Antibody variants against an antibiotic biosynthesis monooxygenase

The starting design was an antibody Fv that sat across a patch of helix, loop and strand on an antibiotic biosynthesis monooxygenase from Paracoccaceae.

Target: MHFIVNHLPIRADADWPEMARRFGDFAAGLKVSRPGVTSALLLRAGEEEAIVIVGYADLATLKDVSSNVAAPWFAENIRPYLSGPAARSVGEMLAGFA

Starting design: VH: QVQLQESGPGLVKPSETLSLTCTVSGFDIDFSDLHWVRQAPGKGLEWLGVIEPGAPPEYNTPFTSRLTISVDTSKNQFSLKLSSVTAADTAVYYCARQEQTTFDHWGQGTLVTVSS VL: EIVLTQSPDFQSVTPKEKVTITCRASQSVRKNLHWYQQKPDQSPKLLIKHATTLQSGIPSRFSGSGSGTDFTLTINSLEAEDAATYYCQQSLGWKYTFGQGTKLEIK

Predicted complex (target, then binder):
């Protein structure tokens, strides 16, 4: 199981309810259309900071979905709320549950 | 280990297109922000732009009409094209990887001279 | 565009002395200010990230301070190998910029 973690700098004037609604609709769609996606979370980490965590069953699914589905959608739907680029980390789950 | 290497012609004629490639290894290009920075002889560093695979590039404002940055993740390469070059575009060109908004790894740089 | 202005442009320095280089941003960049060292014919090298955090492998004589618009790079006891050009860089927003550079030479 692998995760992508994005720290997002959020504009001070961002519409958080609308951003969350867009993400929620996308996440719900992914859950149905892409069974290899194991989780999709949008967290409010501060007034101007969000964290997005997406989990994947394997690395092949991570590369396919993140590049071909998630990144294009994110560029169109979430990027307008950002004050700058995301800080991204990719990790393999070594322990725990999700 | 993380490596970046610039390649391309060292000499370009005025009005032509400068074309460079950066080949990368030791990290996953699919999840990296990749930058071009240049330095004219005896001058400071000038940020040119960035690409994140799957997203449109961002360019420094003076270059928006002349600059194209692209990535080929299957080849571990990203590229710079600068059209309609003049002597003012003579510089050392660097590719660099972003880590947490900093440039933690740089290529060696390649000198491109614009001359007749 | 966020303009970064460094001071001084050039400084002739004596070994073992304390050296201070400043960077002023045209608008607040909060802690999104980083410092690089560049020696002749070499690529830039990251020294300080996020205003104050020393990059791994950088000697502890280097330190950074500041937030908002005014930032400082300090070399507490200058060594001969510190003769280089130093750049600040901001990463607030979508487009990055560098300061014009500060060249340090040994007396």

Binder residues carry the prefix VH or VL, target residues carry none, and numbering is sequential along each chain. Salt bridges joined VH D28 to K63, VH E52 to R88 and VH E58 to R79. VH F31 nestled among I4, L62, K63, R88 and V90, while VL W94 lay against R79, L82, G84 and P85.

Every structure and outcome here is a prediction, with no experiment behind it. Each mutant was built from and compared with the best design so far, which I will call the template.

1. VH F31E with VH E58Q was likely a setback. The mutant could not be placed reliably on the target. A charge replaced the ring beside I4, L62 and V90, and a neutral amide replaced the acid paired with R79, so either substitution could have been responsible.

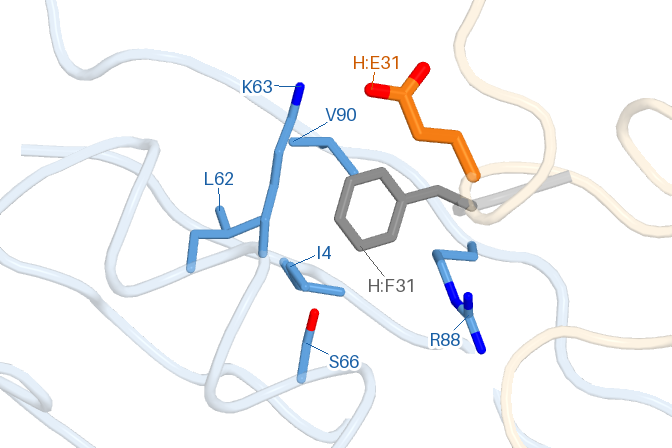
VH F31E overlaid on the template's pose near I4, L62 and V90, with the old side chain gray, the new one orange and target residues blue. In every panel, a dashed line is a polar contact in that particular model; the text goes by what most predictions agree on, which may be fewer bonds.

2. Next came VH D28Y with VH G54V, and predicted affinity worsened. No dependable pose emerged. Tyrosine could not keep the salt bridge to K63, and valine may have crowded the spot where glycine had grazed A71 and P72.

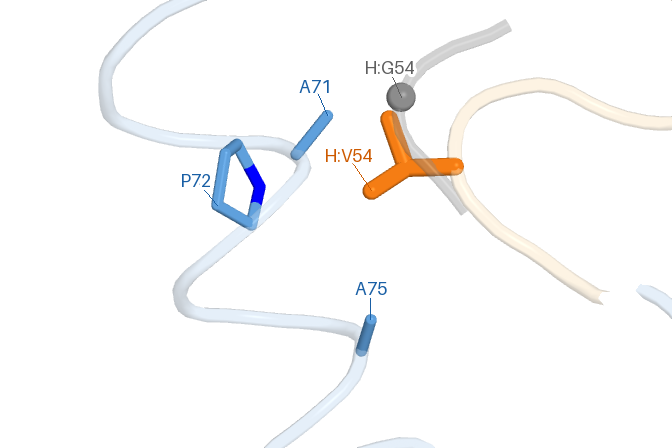
VH G54V beside A71, P72 and A75.

3. With VH G54T and VL G93L, interaction with the target was expected to be disfavoured. The VH glycine had skimmed A71 and P72, and the VL glycine the S83 to P85 loop. Side chains there may have cost room or backbone freedom, although the mutant's placement was uncertain.

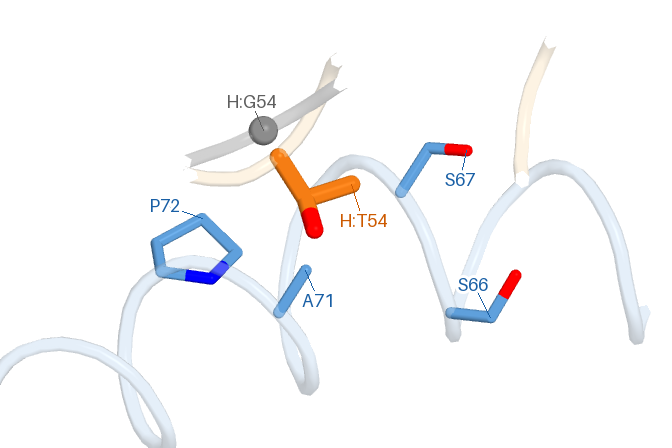
VH G54T laid onto the template's pose near S67, A71 and P72.

4. VL W94I, on its own, was probably a step back. The tryptophan in CDR-L3 had covered R79, L82, G84 and P85. The new contacts could not be established, but a compact, branched side chain presumably could not replace that broad, flat ring.

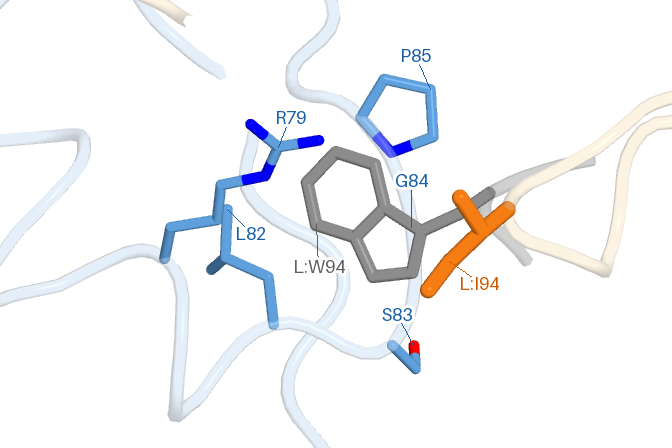
VL W94I superimposed on the template's pose, with R79, L82 and P85.

5. For VH P56N with VL W94Y, computed affinity fell. The proline had only brushed A75, so the tryptophan had more packing to lose. Tyrosine may have been too small a substitute, but with paired substitutions and no trustworthy pose, that remained a guess.

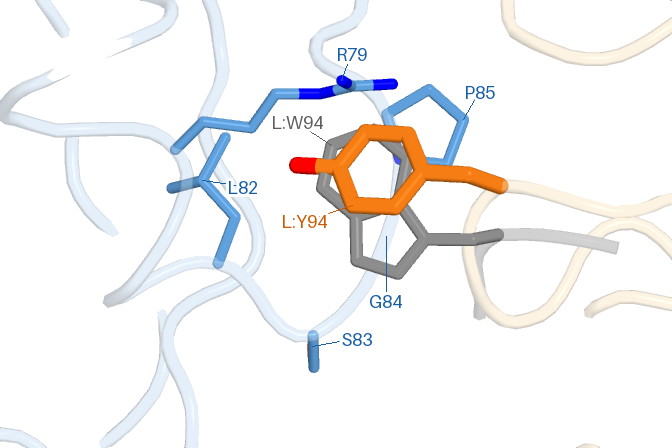
VL W94Y beside R79 and the L82 to P85 loop.

6. With VH P56V and VL L92K, binding was predicted to be favoured. Valine packed against R79, where proline had merely grazed A75, and lysine just reached S83, where leucine had made no lasting contact. The interface also rearranged: VH E52 moved its salt bridge from R88 to R79, VH D33 paired with R88, and VH P53 replaced VH F31 in packing on R88. Neither substitution could be credited alone, and both entered the template.

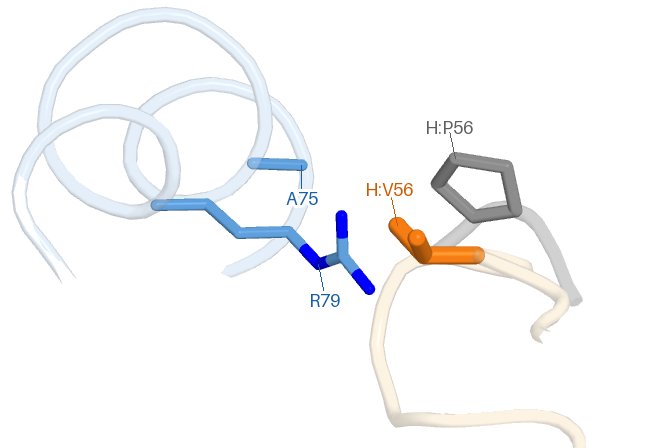
VH P56V with A75 and R79.

7. VH D33A with VH V56S was likely a large setback. Alanine removed the charge that had paired with R88, and serine offered less nonpolar surface than valine to the stem of R79. Either loss could have mattered, and the mutant found no convincing pose.

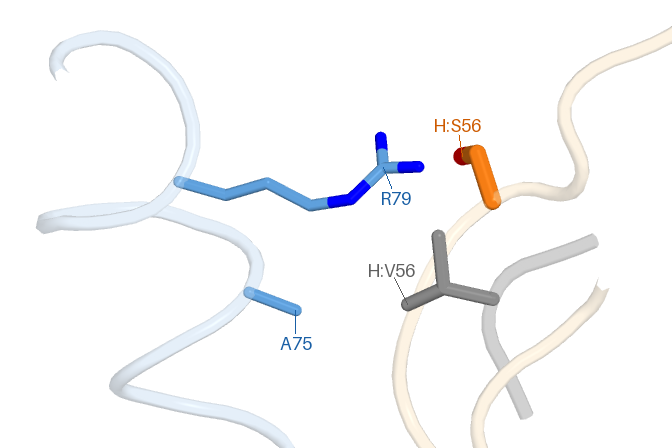
VH V56S near A75 and R79.

8. Then came VH P53E with VL W94S, and modelled affinity dropped sharply. Proline had rested on R88, and tryptophan on R79 and the L82 to P85 loop. The new arrangement was unclear, but these polar replacements probably gave up much of that packing.

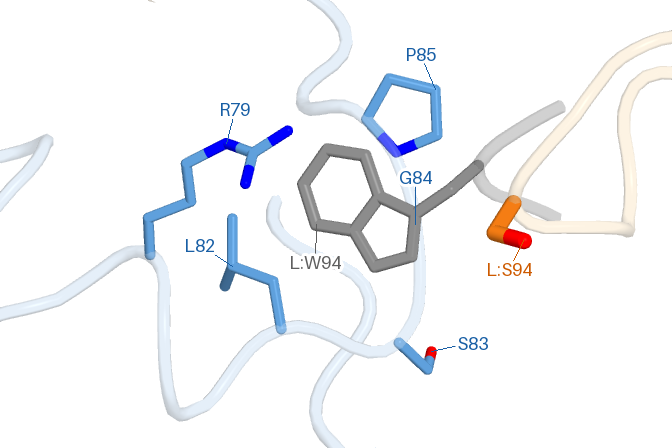
VL W94S overlaid on the template's pose beside R79, L82 and P85.

9. With VL G93E and VL Y96W, interaction was expected to be strongly disfavoured. Glycine had lain lightly along S83 to P85, and tyrosine had pressed on P85. Larger residues may have crowded this loop, though there was no reliable pose to confirm it.

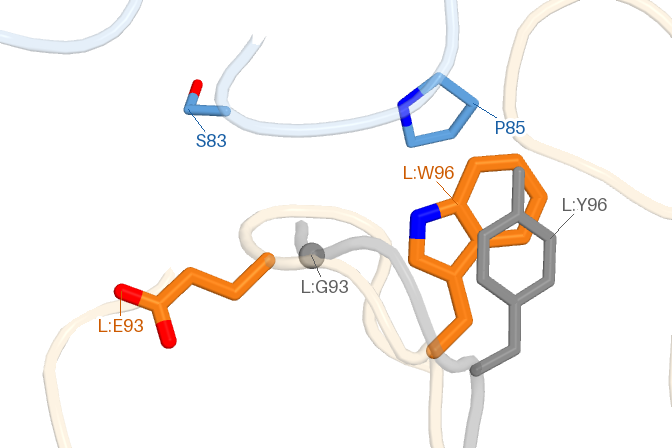
VL G93E and VL Y96W laid onto the template's pose near S83 and P85.

10. Combining VH F31W, VH Q100V, VL G93H and VL W94N was probably a major step back. The mutant's position was unresolved. Valine lacked the amide with which VH Q100 could hydrogen bond to S89 and the backbone of R88, and asparagine lacked the ring that had covered the loop. Extra bulk near L62 and P85 may also have contributed.

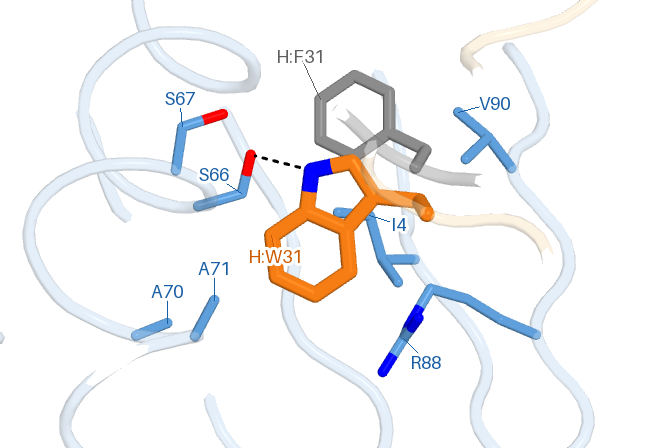
VH F31W among I4, S66, S67, R88 and V90.

11. For VH T101L alone, predicted affinity improved. Threonine at this CDR-H3 position had made no steady contact, whereas leucine packed on P85 and A87. That nonpolar fit apparently outweighed the loss of packing between VH F31 and V90, and the mutant became the template.

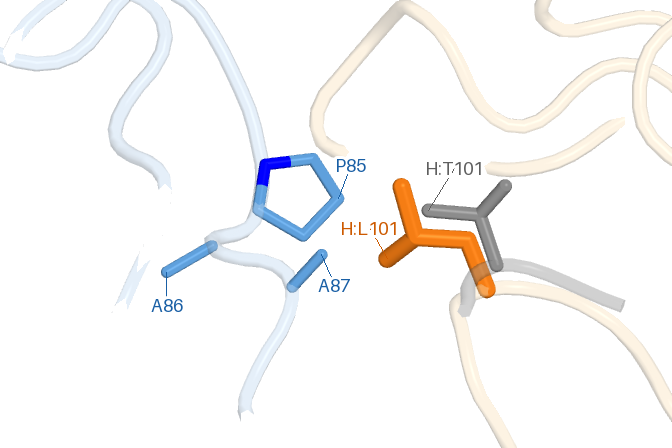
VH T101L beside P85, A86 and A87.

12. With VH F31L and VH E58D, binding was computed to be favoured. Leucine kept the packing on L62 and K63 and the backbone hydrogen bond to R88, while aspartate kept the salt bridge to R79. The contacts therefore did not explain the gain. Both substitutions were carried forward.

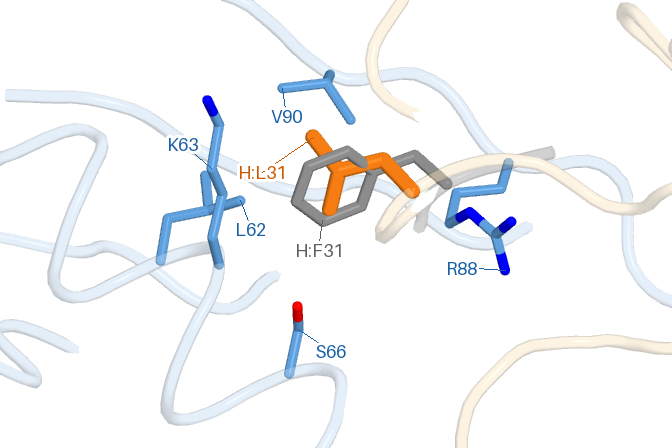
VH F31L with L62, K63, R88 and V90.

13. The set of VH D28Y, VH L101M, VL K92Q and VL W94N was likely a severe setback. No credible pose was found. Removing the acid at K63 and the ring over the L82 to P85 loop seemed the likeliest causes, but the leucine on P85 and A87 and the lysine skimming the loop had gone too.

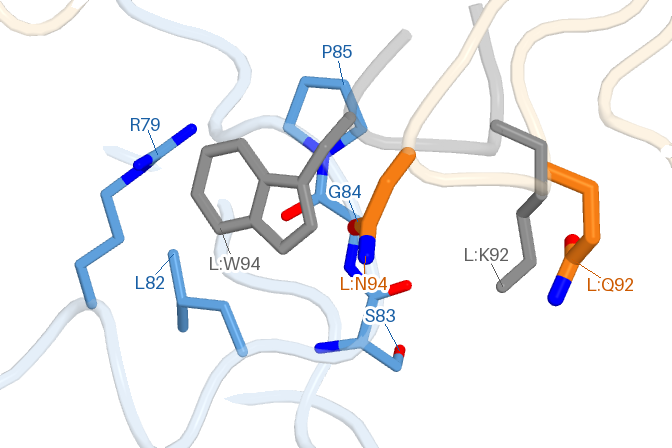
VL W94N and VL K92Q near R79 and the L82 to P85 loop.

14. Next were VH S32Y, VH P53I, VH P57T and VH D58E, and modelled affinity rose. Isoleucine packed on S67 and R88, where proline had by then only brushed S67 and A71. VH Y32 lost serine's faint touch on R88, VH position 57 still made no steady contact, and the restored glutamate kept the bridge to R79. Elsewhere, VH V56 gained packing on A75, and VH E52 lost a bridge to R88 that had reappeared in the template. The added packing was a plausible cause, though not an isolated one, and all four substitutions were kept.

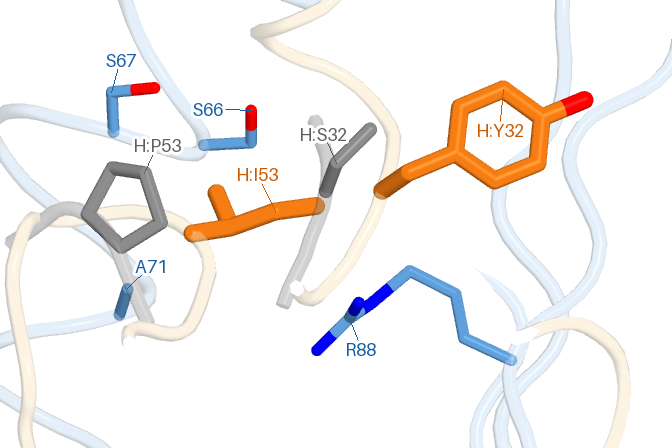
VH P53I and VH S32Y with S66, S67, A71 and R88.

15. With VH Q98S, interaction was expected to be largely unaffected. Glutamine had only just reached A86, and serine made no lasting contact, so there was apparently little to lose. The template kept its glutamine.

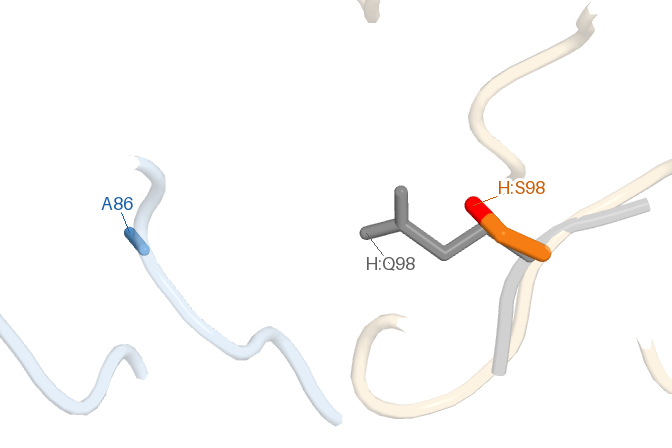
VH Q98S beside A86.

16. Together, VH I53M, VH V56Y, VH Q100W and VL G93K were probably a large step back. Methionine kept R88 and exchanged S67 for S66, tyrosine lay on R79 and P85 instead of A75, and lysine formed a salt bridge with E48. Tryptophan packed on V5 and S89 and made a backbone hydrogen bond to S89, but glutamine's bond to the R88 backbone was gone. VH E58 also lost its bridge to R79, and VL W94 came away from R79 and L82. The new contacts seemed to have displaced more valuable ones.

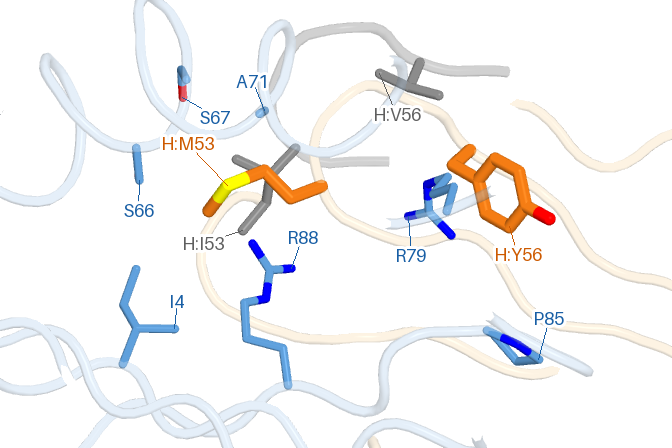
VH I53M and VH V56Y among S66, S67, R79, P85 and R88.

17. For VH L101T with VL Y96L, computed affinity worsened. Both original residues had packed on P85. Now threonine held only A87, the VL leucine made no steady contact, and VH Q100 lost its hydrogen bond to the R88 backbone. Uncovering P85 was a reasonable explanation, consistent with mutant 11.

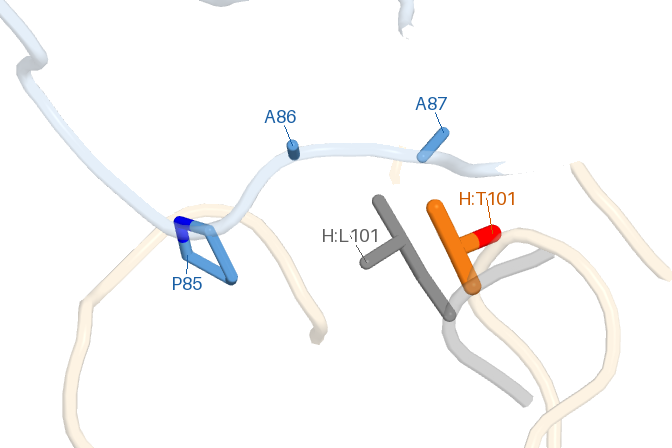
VH L101T near P85, A86 and A87.

18. With VH D30E and VH E58T, binding was predicted to be about unchanged. Packing on K63 faded to a light touch, and the salt bridge to R79 became a hydrogen bond from threonine. VH I53 gained packing on S66, which may have compensated. The template stayed as it was.

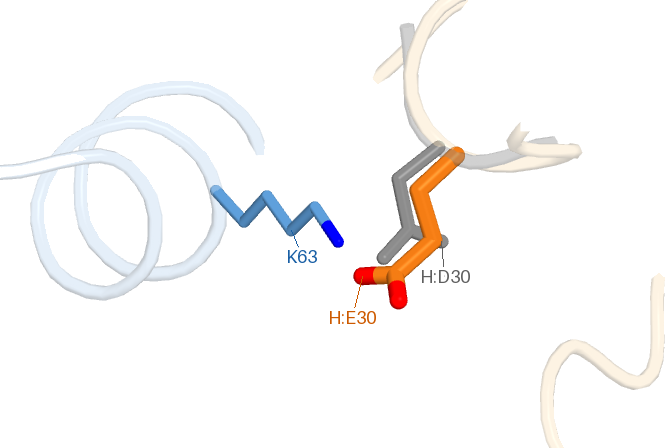
VH D30E beside K63.

The best design of the series was therefore mutant 14, which had a confidently modelled interface and was predicted to bind far better than the start. It carried VH F31L, VH S32Y, VH P53I, VH P56V, VH P57T, VH T101L and VL L92K.

Final design: VH: QVQLQESGPGLVKPSETLSLTCTVSGFDIDLYDLHWVRQAPGKGLEWLGVIEIGAVTEYNTPFTSRLTISVDTSKNQFSLKLSSVTAADTAVYYCARQEQLTFDHWGQGTLVTVSS VL: EIVLTQSPDFQSVTPKEKVTITCRASQSVRKNLHWYQQKPDQSPKLLIKHATTLQSGIPSRFSGSGSGTDFTLTINSLEAEDAATYYCQQSKGWKYTFGQGTKLEIK

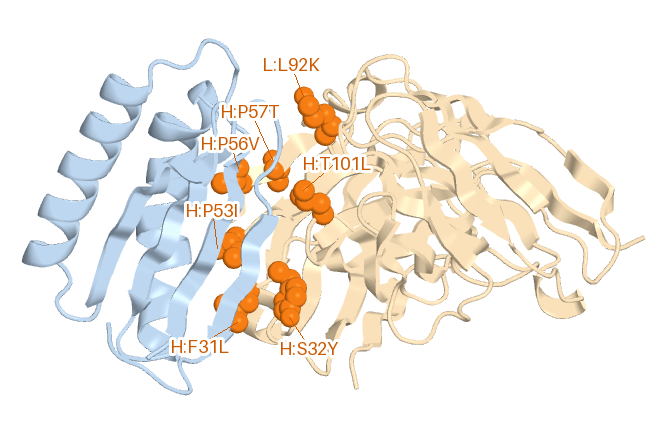
The whole final complex, with the target pale blue, the binder pale orange and the side chains that differ from the start as orange spheres.

So what did this target want from a binder? The predictions favoured acids facing its basic residues: VH D28 at K63, VH D33 at R88, and VH E52 and VH E58 at R79. VH position 58 seemed fairly tolerant, since designs with aspartate or threonine there also held up. Along the strand, the preferred arrangement had VH Q100 hydrogen bonding to S89 and the R88 backbone.

Around these polar contacts, the predictions favoured aliphatic side chains at VH positions 31, 53, 56 and 101, with the clearest evidence for VH L101 against P85 and A87. On the light chain they favoured aromatic cover for the loop, from VL W94 and VL Y96.

Every mutant that replaced VL W94 fared worse. So did those that removed VH D28, VH D33 or VH Q100, or put a side chain on VH G54 or VL G93, although these substitutions always came with others. The predictions argued against such changes, and against adding bulk that made new contacts at the expense of the existing hold on R79 and the neighbouring loop.